Nanobody mutations against a Streptomyces transcriptional activator domain

The target, from a Streptomyces protein containing a bacterial transcriptional activator domain: MPYLYYAVHKYPLRERFVWLLMLALYRSDRGNEALTVYADHRSRVVRELGAEPGQALRALQGRLLLQDPQLMVLSTLRQDSGAAGGPPTPFPESPLARQSPLR

The starting nanobody: QVQLQESGGGLVQAGGSLRLSCAASGTISSIFSMGWYRQAPGKEREFVATIYSIGFTYYADSVKGRFTISRDNAKNTVYLQMNSLKPEDTAVYYCAVKDFSRSGGFRITEYWGQGTQVTVSS

In silico complex, binder last:
């Protein structure tokens, strides 16, 4: 957990770190803290880029609000492309990271 | 609205110590983080330290090992213990609080204090 807070602090526009932190907080019975992490990130992205967070983060925020139990078992690892129909990566590369390199 | 009051600034010799305090009052929902920033004349405001509601802390490299941030949750107060002060630490120090409201649309509102002067003489 502390490493994810550090990663988000150092690379605040890397939405994969935000996504992992939100999920880790939810799994630690800290759903309210996960919602605050999302809100802080959204505020930053709107202010700095004039944009909304990427689809993966918006979807995770919605699932947190519904207290989706599937989040307790969601894989955080991308399956290899060689597997027949492996689950999609739970966190695609953020469009904001490509449009706005980390500083 | 949340009001922030900084205190503890002043004049101190190099190598000395000061402790800043910032008390948050008013309509507080759920504090996400409390932190300190500083601005020297003619320079941009820079990050000093932050403490998250869950207890994790982060420091700017220039103050790591010399400054310690802490909070008193019962008083909604954040502290900055500043040791081994250098003339380069001379600045106006600002308290910042990020407050999260579920009833306010799941939003962060950022509040700033008016600042307290810290002057480190050689």

The site is mostly helical. It includes the target's P2, Y5, Y6 and H9 near the N terminus, a stretch from N32 to R47 carrying the acidic E33 and D40, and L65. All structures and binding outcomes here come from computation, and none has been measured.

Residues are numbered sequentially along each chain, not by an antibody scheme. Each step makes one nanobody mutation in the parent sequence, the best design up to that point.

1. What does I to L at position 108 do? It is expected to hurt. In CDR3, I108 rests against the target's A39 and D40, whereas the leucine variant has no reliable placement on the target. The two side chains are isomers, so shape probably matters here.

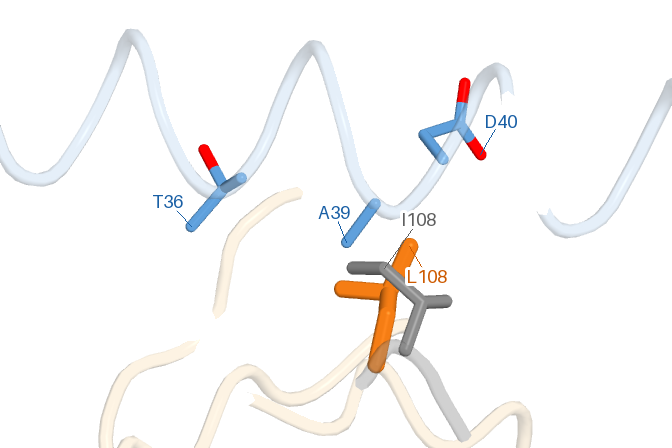
I to L at position 108 beside target T36, A39 and D40, with the old side chain gray, the new one orange and target residues blue. Throughout, dashed lines are the polar contacts of just the one model drawn; the text goes by what most predictions agree on, which may be fewer bonds.

2. How does I to V at position 108 fare? It ranks about level, and the parent sequence stays. Valine keeps the contacts with the target's A39 and D40. Like isoleucine, it branches at the beta carbon, next to the backbone, which may be what this spot favors.

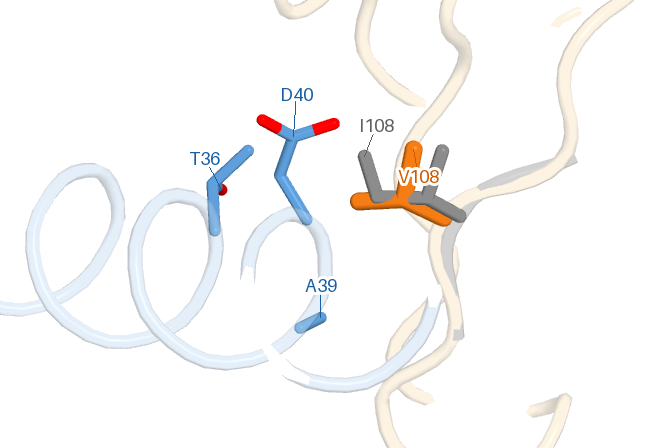
I to V at position 108, with target T36, A39 and D40.

3. What comes of F to T at position 32? The nanobody is less likely to bind, by the model. Its F32, in CDR1, lies across the target's T36, V37 and D40. Threonine is probably too small to cover that surface, and the predicted binding arrangement becomes uncertain.

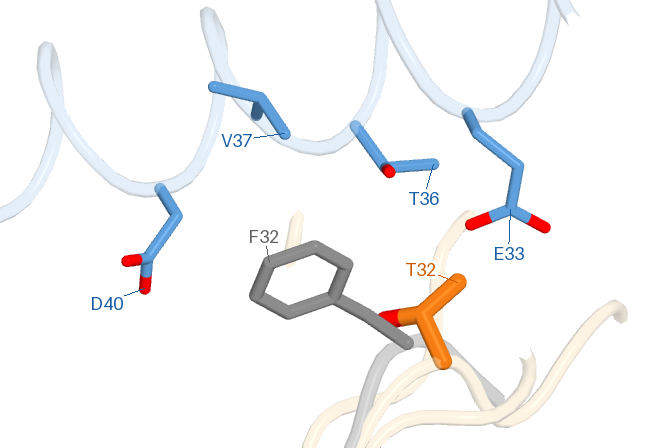
F to T at position 32, overlaid on the parent's pose, with target T36, V37 and D40.

4. What about Y to I at position 58? The modelled interface improves greatly, and I58 joins the parent sequence. This CDR2 tyrosine touches the target's Y5, Y6 and H9 and hydrogen-bonds to the backbone of P2 and Y6. Isoleucine gives up those bonds but still meets all three rings. A compact nonpolar group may fit them better, though the contacts alone do not explain so large a gain.

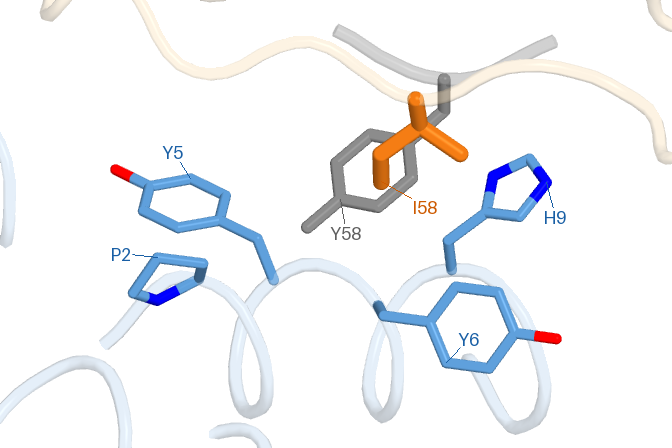
Y to I at position 58, with target P2, Y5, Y6 and H9.

5. How does the design respond to I to H at position 108? It ranks far lower. A polar ring replaces the hydrocarbon lying against the target's A39 and D40, and the model cannot place the nanobody with confidence. Histidine probably suits this spot in neither shape nor polarity.

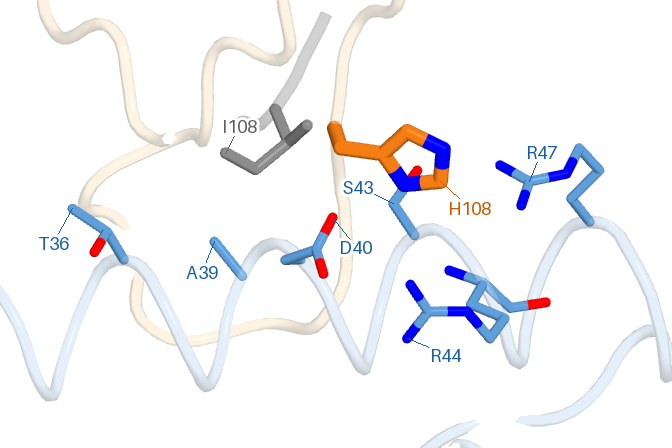
I to H at position 108, overlaid on the parent's pose, with target A39, D40 and R44.

6. What follows from F to L at position 32? The mutation is expected to hurt badly. No dependable arrangement replaces the one in which phenylalanine covers the target's T36, V37 and D40. Leucine is also hydrophobic, which suggests that the ring's broad, flat face matters.

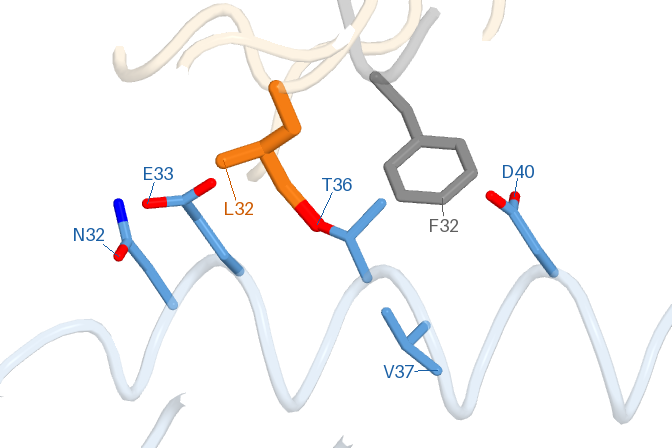
F to L at position 32, with target T36, V37 and D40.

7. And F to N at position 32? Binding becomes much less likely, by the model. Asparagine offers a small polar amide where the ring meets the target's T36, V37 and D40, and the complex is again poorly defined. All three replacements point toward a need for the ring.

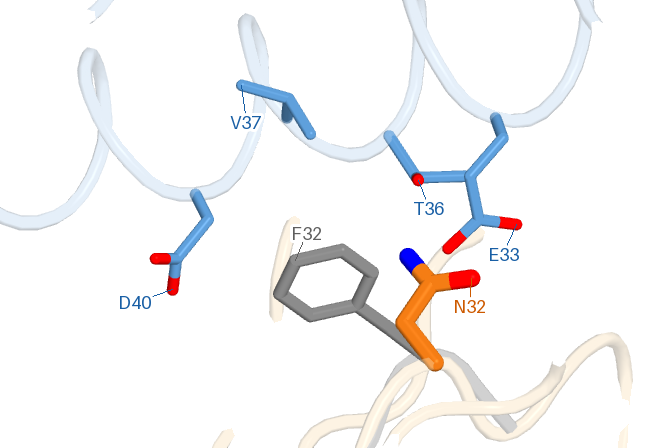
F to N at position 32, overlaid on the parent's pose, with target T36, V37 and D40.

8. What does F to W at position 56 do? The variant ranks lower. In CDR2, F56 contacts the target's M1, P2 and Y5, while tryptophan retains only P2 and Y5. The larger ring system may be awkward to accommodate there.

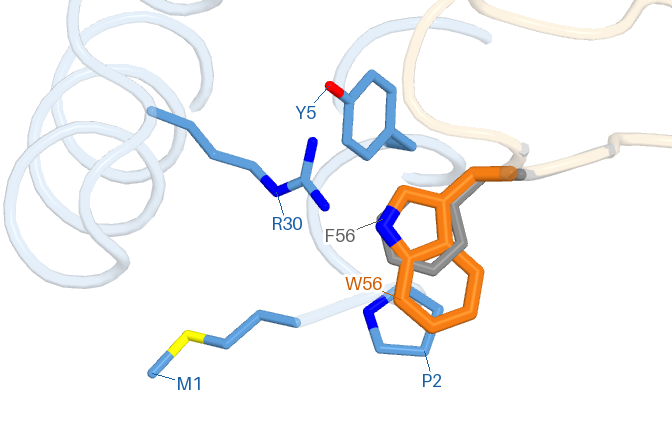
F to W at position 56, with target M1, P2 and Y5.

9. How does F to R at position 56 fare? The modelled interface deteriorates sharply, leaving no trustworthy placement. The target's M1, P2 and Y5 offer a largely nonpolar surface, probably a poor partner for a long, charged side chain.

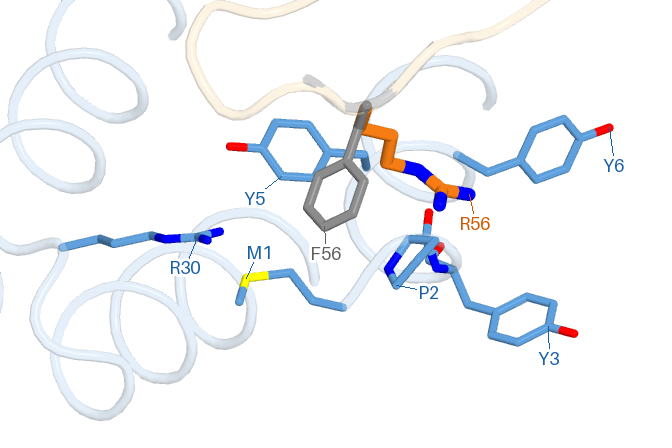
F to R at position 56, overlaid on the parent's pose, with target M1, P2 and Y5.

10. What comes of R to D at position 102? It is expected to hurt. In CDR3, R102 hydrogen-bonds to the target's N32, but aspartate makes no lasting contact. It may be too short to reach, although the charge also reverses.

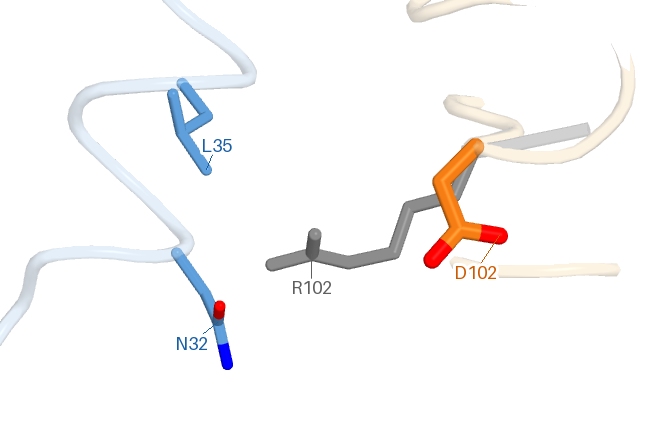
R to D at position 102, with target N32 and L35.

11. What about Y to V at position 52? The design ranks much lower. The nanobody's Y52, in CDR2, leans on the target's Y5, and with valine its placement becomes uncertain. Valine probably cannot replace the contact between two aromatic residues.

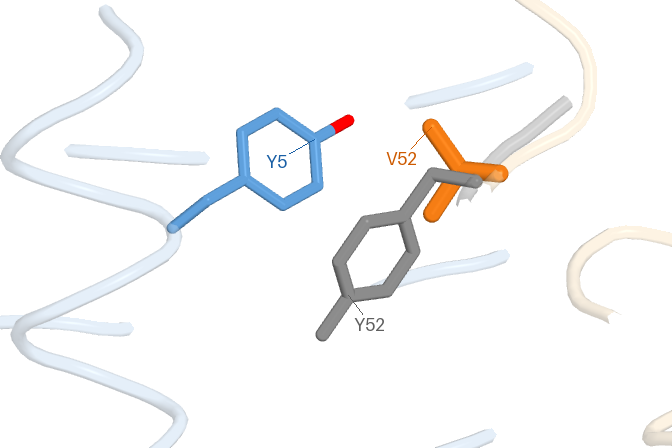
Y to V at position 52, overlaid on the parent's pose, with target Y5.

12. What does I to V at position 108 do now that I58 is present? The ranking is essentially unchanged, so I108 stays. Valine again meets the target's A39 and D40, suggesting that isoleucine's extra carbon adds little.

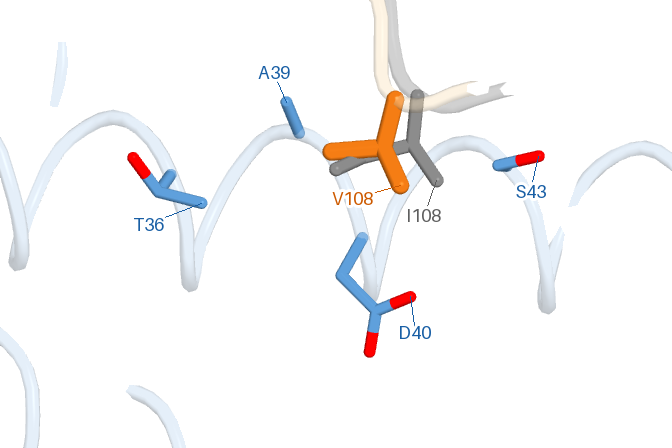
I to V at position 108, with target A39, D40 and S43.

13. How does the design respond to R to S at position 102? It is less likely to bind, by the model. The hydrogen bond to the target's N32 disappears, and serine finds no stable partner. Since a neutral residue also loses ground, aspartate's negative charge is unlikely to be the whole explanation in step 10.

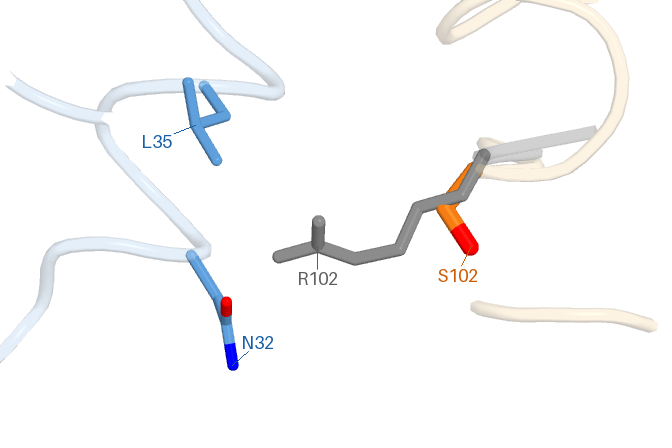
R to S at position 102, with target N32 and L35.

14. What follows from F to I at position 56? The variant ranks higher, and I56 joins I58 in the parent sequence. Isoleucine holds the target's P2 and Y5 and lets go of M1. Tryptophan has the same partners, so the loss of M1 does not explain its lower rank. A smaller, branched group may simply fit better.

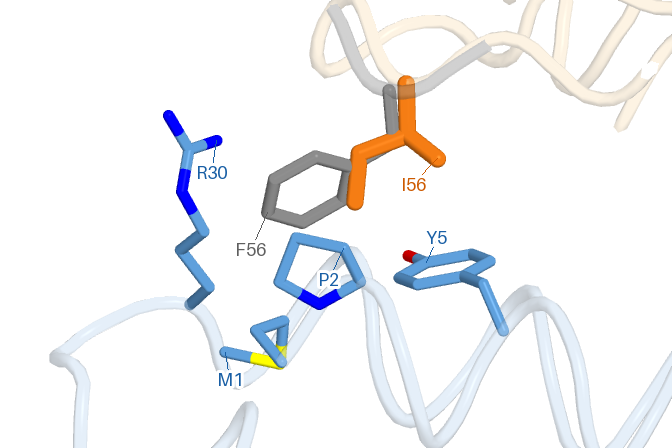
F to I at position 56, with target M1, P2 and Y5.

15. And F to I at position 100? The modelled interface deteriorates. In CDR3, F100 spans the target's L35, T36 and A39, whereas isoleucine reaches only T36. The nanobody's F106 also loses the target's L65, so the ring at 100 may help position the rest of the loop.

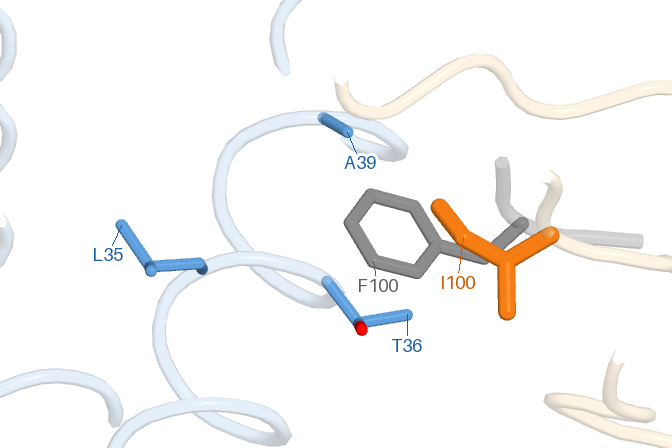
F to I at position 100, with target L35, T36 and A39.

16. What does Y to N at position 52 do? It is expected to hurt severely. With an amide replacing the ring beside the target's Y5, the model finds no convincing arrangement. Small polar and small nonpolar residues both fall well short here, which argues for aromatic bulk.

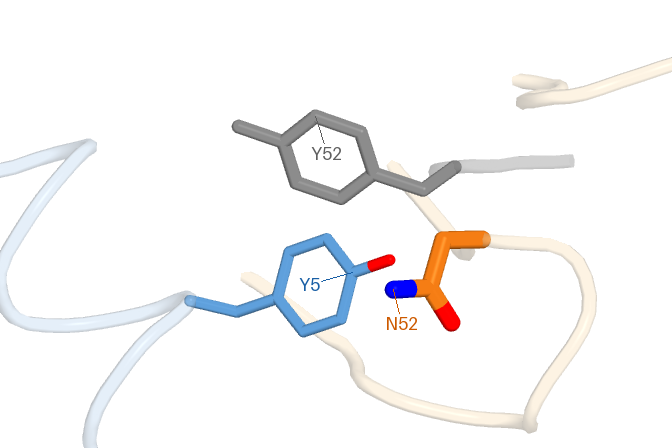
Y to N at position 52, overlaid on the parent's pose, with target Y5.

17. How does I to P at position 54 fare? It ranks lower. In the parent sequence, this CDR2 isoleucine sits against the target's Y5, R30 and E33, which proline only grazes. The nanobody's S53 also loses its hydrogen bond to E33, perhaps because proline constrains the loop's backbone.

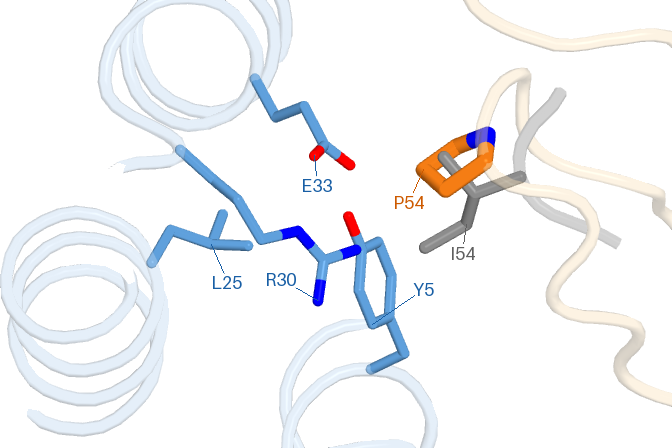
I to P at position 54, with target Y5, R30 and E33.

18. What comes of I to Y at position 56? Binding is less likely, by the model. Both residues touch the target's P2 and Y5, so the contacts do not explain the difference. Still, isoleucine outranks all three aromatic residues tried here, consistent with a preference for a compact group.

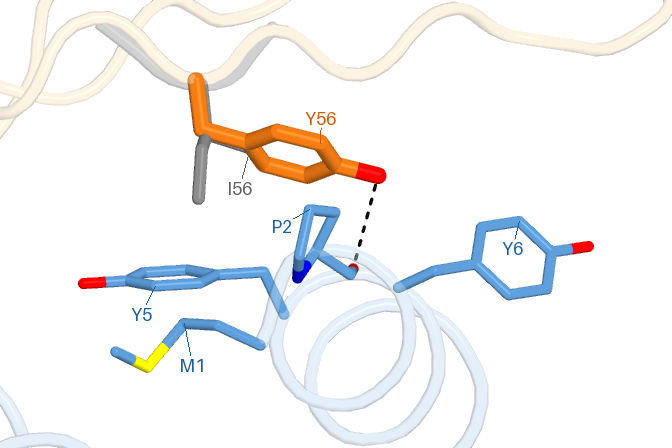
I to Y at position 56, with target P2, Y5 and Y6.

19. What about I to A at position 108? The design ranks far lower and has no well-defined placement. Alanine's lone methyl group probably leaves a gap against the target's A39 and D40 that isoleucine or valine would fill.

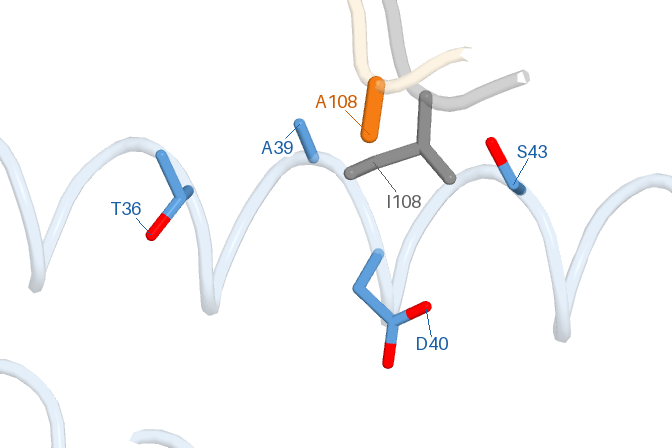
I to A at position 108, with target A39, D40 and S43.

The best design carries Y to I at position 58 and F to I at position 56. It ranks far above the start, and its predicted interface is moderately confident.

Its sequence: QVQLQESGGGLVQAGGSLRLSCAASGTISSIFSMGWYRQAPGKEREFVATIYSIGITIYADSVKGRFTISRDNAKNTVYLQMNSLKPEDTAVYYCAVKDFSRSGGFRITEYWGQGTQVTVSS

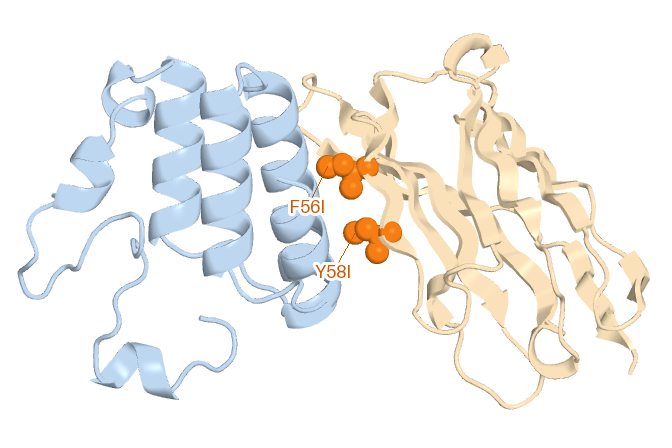
The final complex, with the target pale blue, the nanobody pale orange and side chains that differ from the start as orange spheres.

What does this target want from a binder? Against its P2, Y5, Y6 and H9, the predictions favor compact, branched hydrophobic residues at nanobody positions 56 and 58, with an aromatic ring kept at 52. Isoleucine at 54 is preferred to proline and accompanies the hydrogen bond from the nanobody's S53 to the target's E33.

Along the target's N32 to D40, they favor phenylalanine at nanobody positions 32 and 100, arginine at 102 to reach N32, and isoleucine or valine at 108. The model also places the nanobody's F47 against H9, F106 against L65, and K98 in a salt bridge with D40, though close to the like-charged R44. No step mutates these three.

The predictions argue against giving up the rings at nanobody positions 32, 52 and 100, placing tryptophan, tyrosine or arginine at 56, shortening the side chain at 102, or using leucine, histidine or alanine at 108.